Side-chain swaps in a nanobody against a RelE/ParE family toxin

The target is a type II toxin-antitoxin system RelE/ParE family toxin from the DPANN group, possibly a single domain of it: MSYQLKWSNLALESLEKLPFEIAERILKKLDQVKENPKHFIEGLVGLDFKKVRVGDYRVLVDLLENEKIIAIRDLGHRKNIYKKYKTD

The starting binder is a nanobody (VHH): QVQLVESGGGLVQAGGSLRLSCAASGRAFRLLSMGWFRQAPGKEREFVAAIRSFDGDTYYADSVKGRFTISRDNAKNTVYLQMNSLKPEDTAVYYCAAFLGFSGVTRREEYSYWGQGTQVTVSS

The site is a mostly helical face of the target, running from Asn9 to Glu35, together with the strand residues Gln4, Leu5 and Trp7. It mixes hydrophobic side chains such as Leu12, Leu15, Phe20 and Leu27 with charged ones such as Glu13, Glu16, Lys28, Asp31 and Lys34.

Every structure and outcome here is computed, and none has been measured. Residues are numbered sequentially along each chain, not by an antibody scheme. Each candidate is made from the best design so far, called the template, and compared with it. All swaps are in the binder.

1. Suppose the template acquires Ser103→Ala in CDR3: which way would binding move? Result: Probably nowhere; predicted binding stays about level. Ser103 hydrogen-bonds to the target's Asp31 through both backbone and side chain. Alanine keeps the backbone bond and rests against Asp31, which suggests that the hydroxyl is dispensable. Elsewhere, the binder's Glu110 comes near the like-charged target Glu35. The template is unchanged.

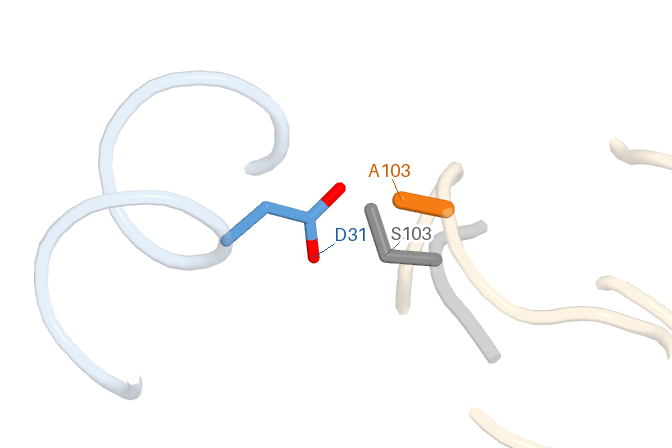
Ser103→Ala beside Asp31, with the old side chain in gray, the new one in orange and the target's residues in blue. Each close-up shows one of several predicted models, with close polar atoms joined by dashes; the discussion ignores those that don't recur across predictions.

2. Could you say whether Arg27→His in CDR1, together with Glu109→Arg in CDR3, is a favourable change? Result: Neutral, by prediction. Arg27 lies along the target's Leu12, Glu13 and Glu16 and forms a salt bridge with Glu13. Histidine still meets Leu12 and Glu13, and hydrogen-bonds to both glutamates. Position 109 trades a backbone hydrogen bond to the target's Gln4 for a hydrogen bond to its Ser2. The new polar contacts may roughly replace the old, though the swaps could also offset each other. Neither is kept.

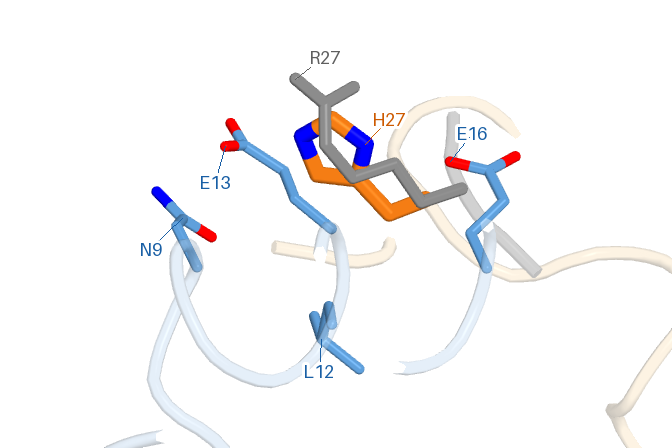
Arg27→His with the target's Asn9, Leu12, Glu13 and Glu16.

3. Would Arg30→Phe in CDR1 and Phe54→Tyr in CDR2 strengthen the binder's grip? Result: No, the predicted grip weakens. Phenylalanine at 30 still meets the target's Phe20 but cannot make arginine's hydrogen bonds to the backbone of Glu16 and Leu18. Phe54 lies against the target's Phe20, Glu24 and Leu27, whereas tyrosine meets Glu24 and Lys28, leaving its hydrophobic partners for charged ones. Neighbouring contacts rearrange too, and the binder's Gln1 loses its backbone bond to the target's Asn9. Either swap could be responsible, and both are dropped.

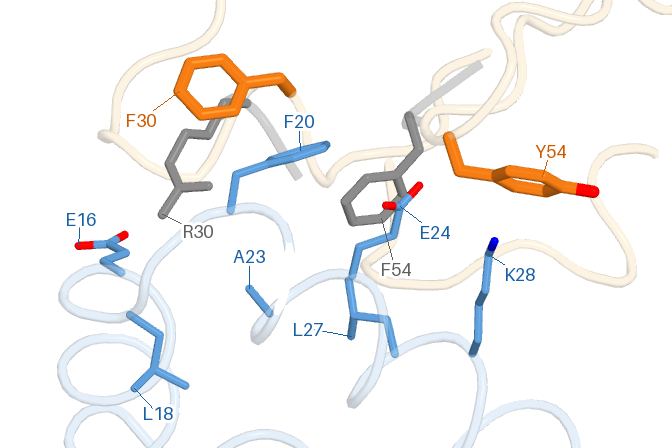
Phe54→Tyr and Arg30→Phe among target residues including Glu16, Phe20, Glu24, Leu27 and Lys28.

4. Can you tell me whether Leu100→Ala in CDR3 affects binding? Result: It seems to: modelled binding weakens. Leu100 reaches the target's Trp7 and Leu15, while alanine reaches only Trp7. A methyl group probably leaves this hydrophobic patch underfilled. The template keeps leucine.

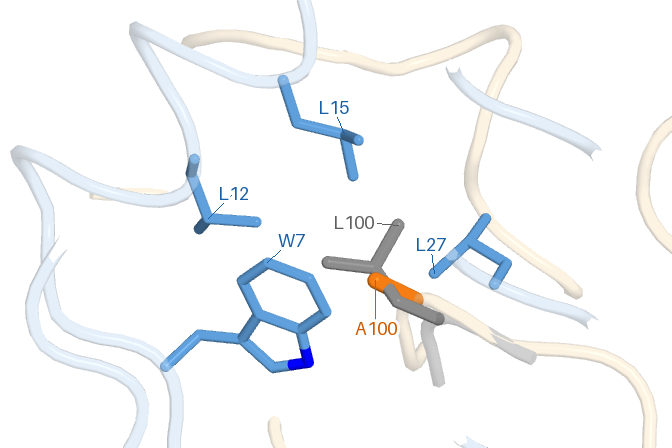
Leu100→Ala facing the target's Trp7, Leu12, Leu15 and Leu27.

5. Is binding preserved, improved or reduced following Gly101→Ser and Tyr113→Met, both in CDR3? Result: Reduced, in the prediction. Gly101 only grazes the target's Leu27 and Asp31, and serine adds hydrogen bonds to Asp31 and Lys34. Tyr113 brushes the target's Trp7 and Leu12, while methionine makes no lasting contact. Farther away, the binder's Gln1 loses its backbone bond to Asn9, and its Arg27 loses both the Leu12 contact and the Glu13 salt bridge. New hydrogen bonds evidently do not guarantee a better design, although the blame cannot be divided here. Both swaps are discarded.

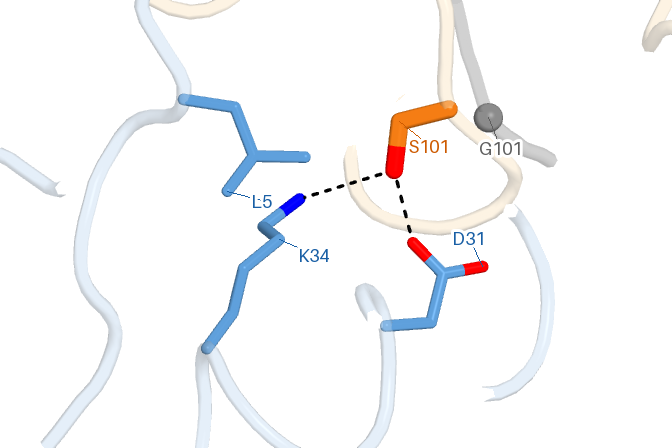
Gly101→Ser near the target's Leu5, Asp31 and Lys34.

6. If the template takes Tyr113→Leu alone, which direction does binding go? Result: Downward, most likely, as computed. Like methionine, leucine gives up the light touch on the target's Trp7 and Leu12, and the backbone bond from the binder's Gln1 to Asn9 disappears again. Tyrosine's ring may help position this edge of the binder, which would make it more valuable than its sparse contacts suggest. Tyr113 stays.

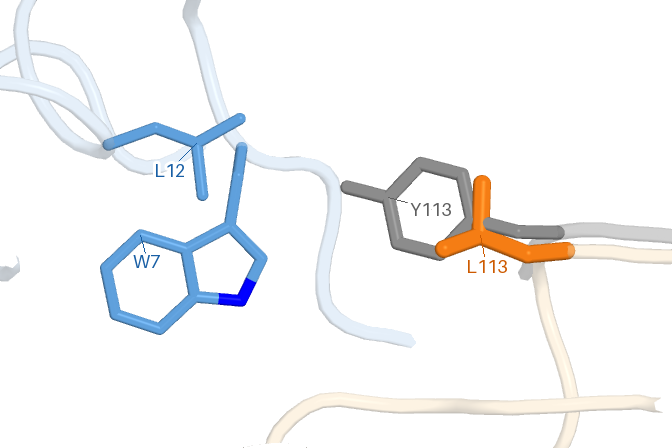
Tyr113→Leu with the target's Trp7 and Leu12.

7. Is Phe102→Leu in CDR3 a favourable change for binding the target? Result: Yes, it is predicted to be favourable. Both side chains rest against the target's Lys28, but with leucine the backbone also hydrogen-bonds to Asp31. Other binder residues gain as well: Leu100 reaches the target's Leu27, Phe54 reaches Ala23, and Arg27 forms a salt bridge with Glu16. The smaller side chain plausibly lets the loop settle closer to the helix while still covering the aliphatic stem of the lysine. This candidate becomes the template.

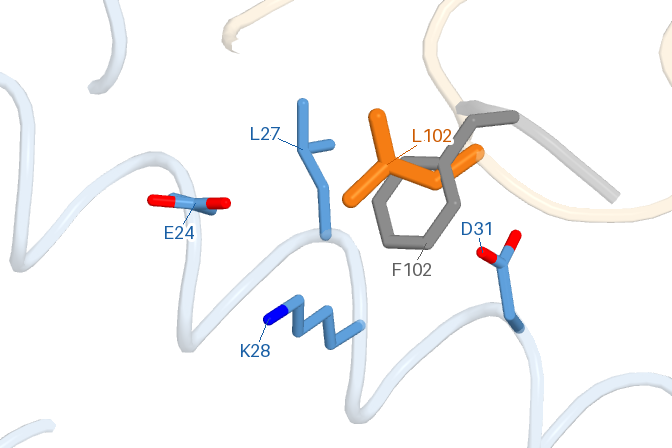
Phe102→Leu beside the target's Glu24, Leu27, Lys28 and Asp31.

8. Would Leu100→Phe tighten the binder's hold? Result: No, predicted binding stays roughly where it was. Leu100 now touches the target's Trp7, Leu15 and Leu27. Phenylalanine keeps Trp7 and exchanges the other two for Leu12. The patch seems broad enough to accept a large hydrophobic group in another arrangement, without rewarding it. Leucine is retained.

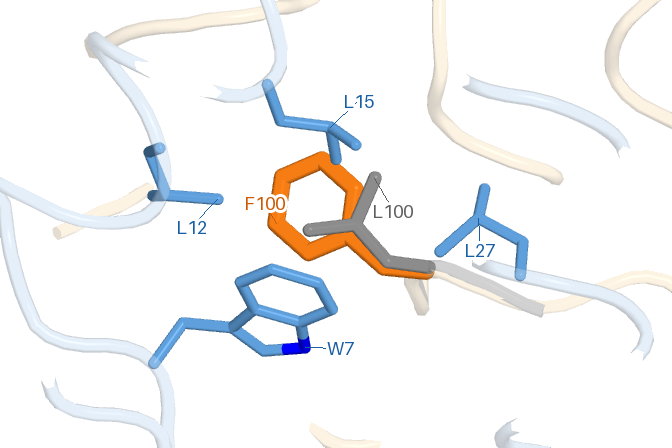
Leu100→Phe among the target's Trp7, Leu12, Leu15 and Leu27.

9. Does Leu100→Ile affect how the binder binds? Result: It seems to: computed binding weakens. Isoleucine touches the target's Trp7, Leu12 and Leu27 but misses Leu15. That loss alone is a poor explanation, since phenylalanine also misses Leu15. Here, despite some gains elsewhere, the binder's Leu31 also leaves the target's Phe20 and Ala23, and Leu102 loses its backbone bond to Asp31. Branching next to the backbone may disturb how the loops sit. The swap is set aside.

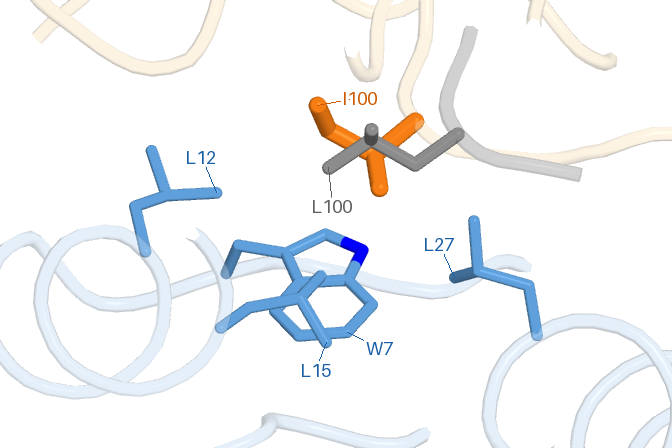
Leu100→Ile among the target's Trp7, Leu12, Leu15 and Leu27.

10. After Phe54→Tyr and Ser103→Asp, is binding preserved, improved or reduced? Result: Greatly reduced, by prediction. In the template, Phe54 covers the target's Phe20, Ala23, Glu24 and Leu27, and Ser103 hydrogen-bonds to Asp31. The candidate has no reliably modelled position on the target, so its contacts cannot be read. An aspartate facing Asp31 would be expected to repel it, and tyrosine brings a hydroxyl to a largely hydrophobic patch, but neither cause is isolated. The template stands.

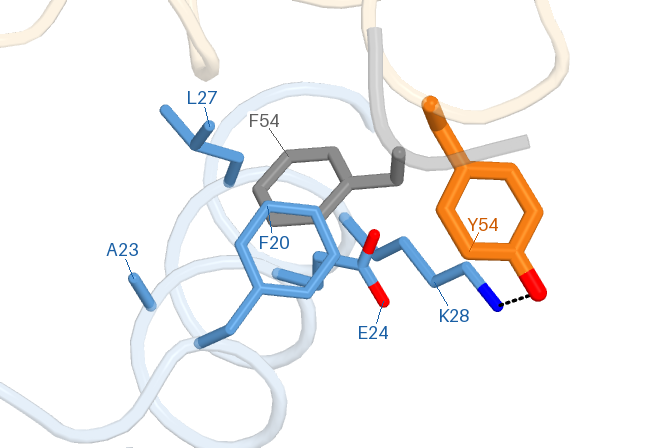
Phe54→Tyr with the target's Phe20, Ala23, Glu24, Leu27 and Lys28.

11. Were the template to acquire Arg30→Thr, where would binding move? Result: Probably nowhere; the prediction is about flat. In this template Arg30 only skims the target's Glu16 and Phe20, and threonine skims Phe20 alone. There appears to be little to lose by shortening the side chain. Arginine remains.

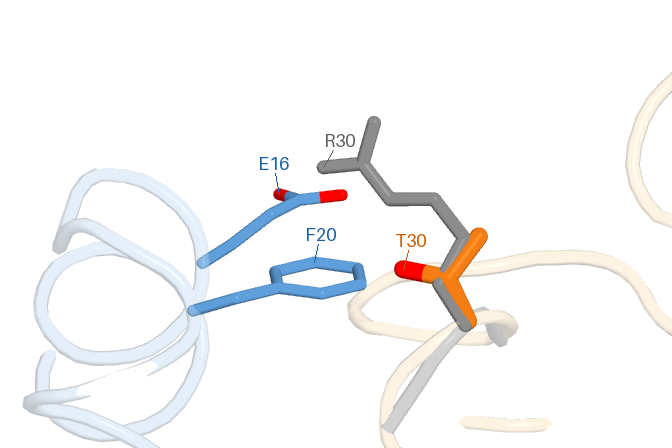
Arg30→Thr near the target's Glu16 and Phe20.

12. Could you say whether Arg27→Thr with Phe54→Tyr is favourable? Result: No, it is predicted to be strongly unfavourable. Arg27 lies against the target's Leu12 and Glu13 and forms a salt bridge with Glu16, whereas the short, uncharged threonine hardly reaches Leu12 and Glu16. Tyr54 keeps the target's Phe20 and Glu24 but loses Ala23 and Leu27, and the binder's Leu100 shifts from Leu27 to Leu12. Both charge pairing and hydrophobic contact suffer, so either swap may contribute. Neither is carried forward.

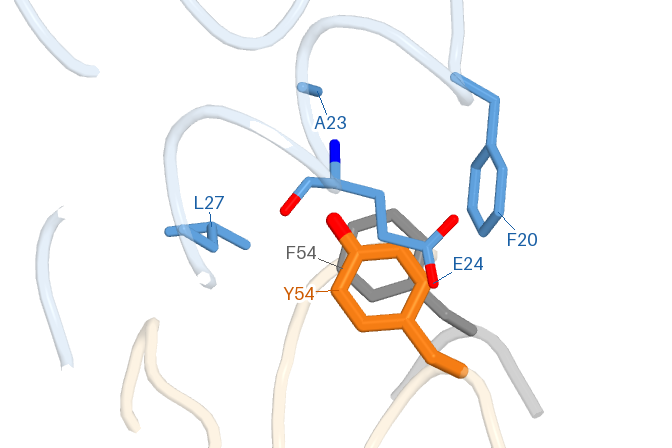
Phe54→Tyr facing the target's Phe20, Ala23, Glu24 and Leu27.

13. Would Ser53→Ala in CDR2, together with Ser103→Ala, strengthen the grip? Result: Yes, it strengthens predicted binding. Position 53 has no persistent contact with the target as either residue. Ala103 gives up the side-chain hydrogen bond to the target's Asp31 but keeps the backbone bond and still rests against it. These contacts do not explain the gain. Ser103→Ala alone was neutral in candidate 1, but that template still had Phe102, so the credit cannot simply go to Ala53. Both swaps enter the template.

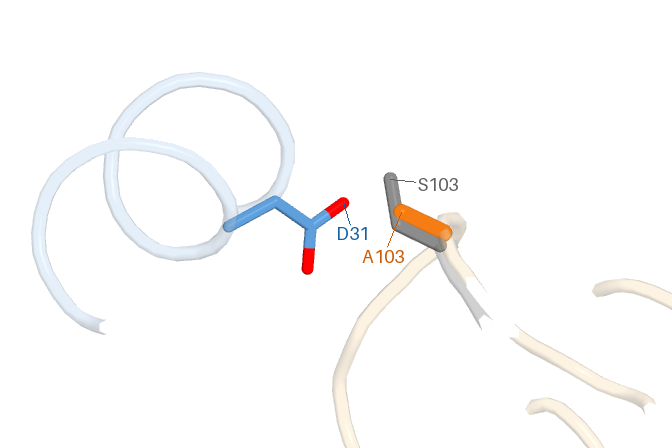
Ser103→Ala next to the target's Asp31.

14. Can you tell me whether Glu110→Arg in CDR3 makes a difference? Result: It seems to: modelled binding weakens sharply. Glu110 forms a salt bridge with the target's Lys34 while sitting near the like-charged Glu35. Arginine reverses this, pairing with Glu35 and approaching Lys34, and it adds a hydrogen bond to the target's Ser2. The two arrangements look equivalent on paper, but the outcome suggests that the Lys34 pairing matters more, or that the longer side chain fits poorly. Glutamate stays.

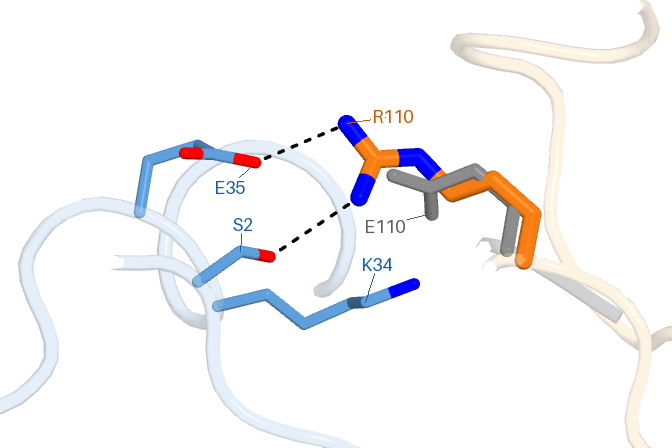
Glu110→Arg with the target's Ser2, Lys34 and Glu35.

15. Is binding preserved, improved or reduced following Phe54→Trp and Leu102→Trp? Result: Heavily reduced, as computed. The template's Phe54 spans the target's Phe20, Ala23, Glu24 and Leu27, and its Leu102 meets Lys28 and bonds through the backbone to Asp31. With both tryptophans, no dependable bound arrangement emerges. Two bulky rings may be more than this helix face can accommodate, though either might be enough to cause the loss. Both are rejected.

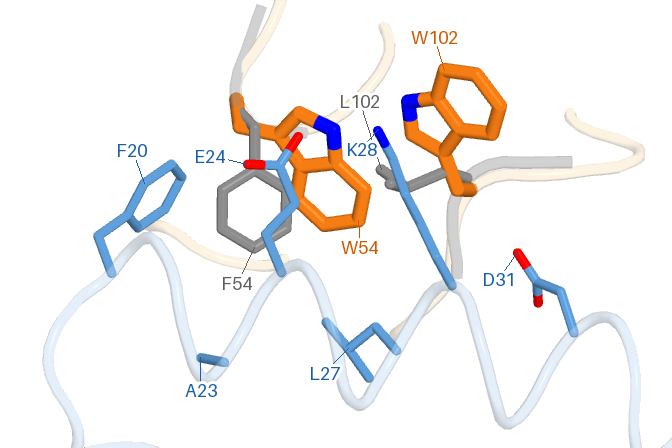
Phe54→Trp and Leu102→Trp along the target's Phe20, Ala23, Glu24, Leu27, Lys28 and Asp31.

16. Suppose the template gains Gly101→Arg: which way does binding go? Result: Steeply downward, in the prediction. Where glycine only grazes the target's Leu27 and Asp31, arginine presses against Leu5, Leu30, Asp31 and Lys34. It forms a salt bridge with Asp31 but also brings its positive charge near Lys34. Meanwhile the binder's Leu100 loses the target's Leu15 and Leu27. The added bulk probably displaces the loop from its hydrophobic seat, at a cost the new contacts cannot repay. Glycine is kept.

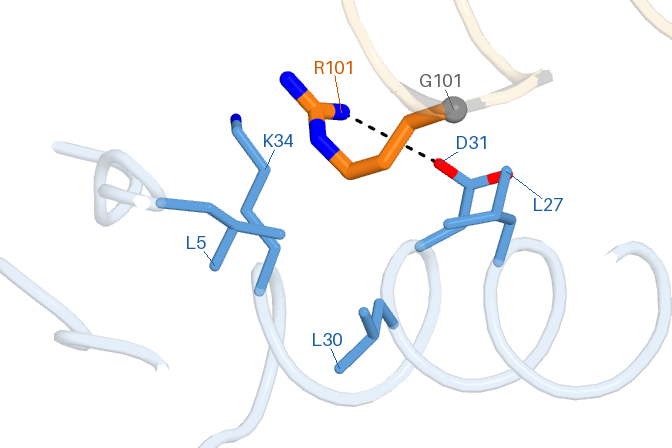
Gly101→Arg among the target's Leu5, Leu27, Leu30, Asp31 and Lys34.

17. Is Ala28→Thr in CDR1 a favourable change? Result: Neither favourable nor harmful, by prediction. Ala28 makes a backbone hydrogen bond to the target's Glu16, while threonine instead leans on Leu12. The binder's Arg27 moves the opposite way, leaving Leu12 and Glu13 for Glu16. The neighbours largely exchange partners, which may be why little changes. The template keeps alanine.

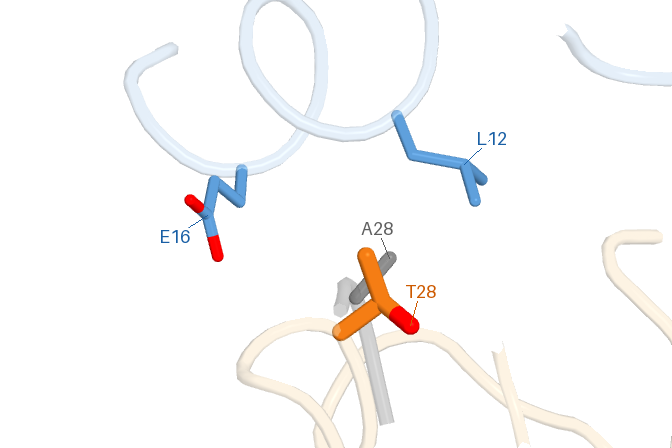
Ala28→Thr with the target's Leu12 and Glu16.

18. Would Arg27→Pro and Leu102→Thr strengthen the binder's hold? Result: No, the modelled hold weakens. Proline keeps arginine's contact with the target's Leu12 but loses Glu13. Thr102 retains the backbone bond to Asp31 and adds a side-chain one, yet it no longer rests against Lys28. The lost surface contact may outweigh the new hydrogen bond, although the swaps cannot be judged separately. Neither is adopted.

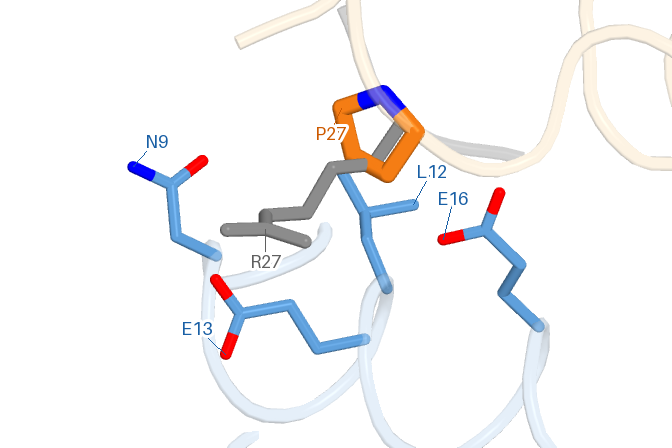
Arg27→Pro near the target's Asn9, Leu12, Glu13 and Glu16.

The best design overall is candidate 13, which carries Ser53→Ala, Phe102→Leu and Ser103→Ala. It is predicted to bind far better than the starting nanobody, and its modelled interface is moderately confident.

Its sequence is: QVQLVESGGGLVQAGGSLRLSCAASGRAFRLLSMGWFRQAPGKEREFVAAIRAFDGDTYYADSVKGRFTISRDNAKNTVYLQMNSLKPEDTAVYYCAAFLGLAGVTRREEYSYWGQGTQVTVSS

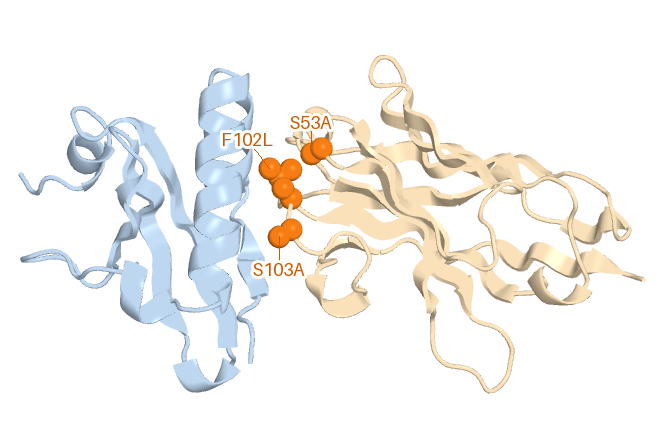
The whole final complex, with the target in pale blue, the binder in pale orange and the side chains that differ from the start as orange spheres.

For this target, the predictions favor a hydrophobic centre. The binder's Leu100 covers the target's Trp7, Leu15 and Leu27; phenylalanine serves about as well there, while alanine and isoleucine do worse. The binder's Leu31 and Phe54 cover the region around the target's Phe20 and Ala23. Every candidate with tyrosine or tryptophan at 54 fares worse, though always in company with another swap.

Beside the target's Lys28 and Asp31, the predictions favor a compact CDR3: glycine at 101, leucine over phenylalanine at 102, and a small uncharged residue at 103, with the backbone of 102 and 103 supplying the hydrogen bonds to Asp31. Alanine at 103 helps when introduced along with alanine at 53.

At the edges, they favor the binder's Glu110 opposite the target's Lys34, tyrosine at 113, and arginine or possibly histidine at 27 beside Glu13 and Glu16. Positions 28 and 30 each tolerate threonine. The clearest things to avoid are a large side chain at 101 and a positive charge at 110, with aspartate at 103 and tryptophan at 102 also suspect. Added polar contacts are not predicted to pay when the hydrophobic centre is disturbed to make them.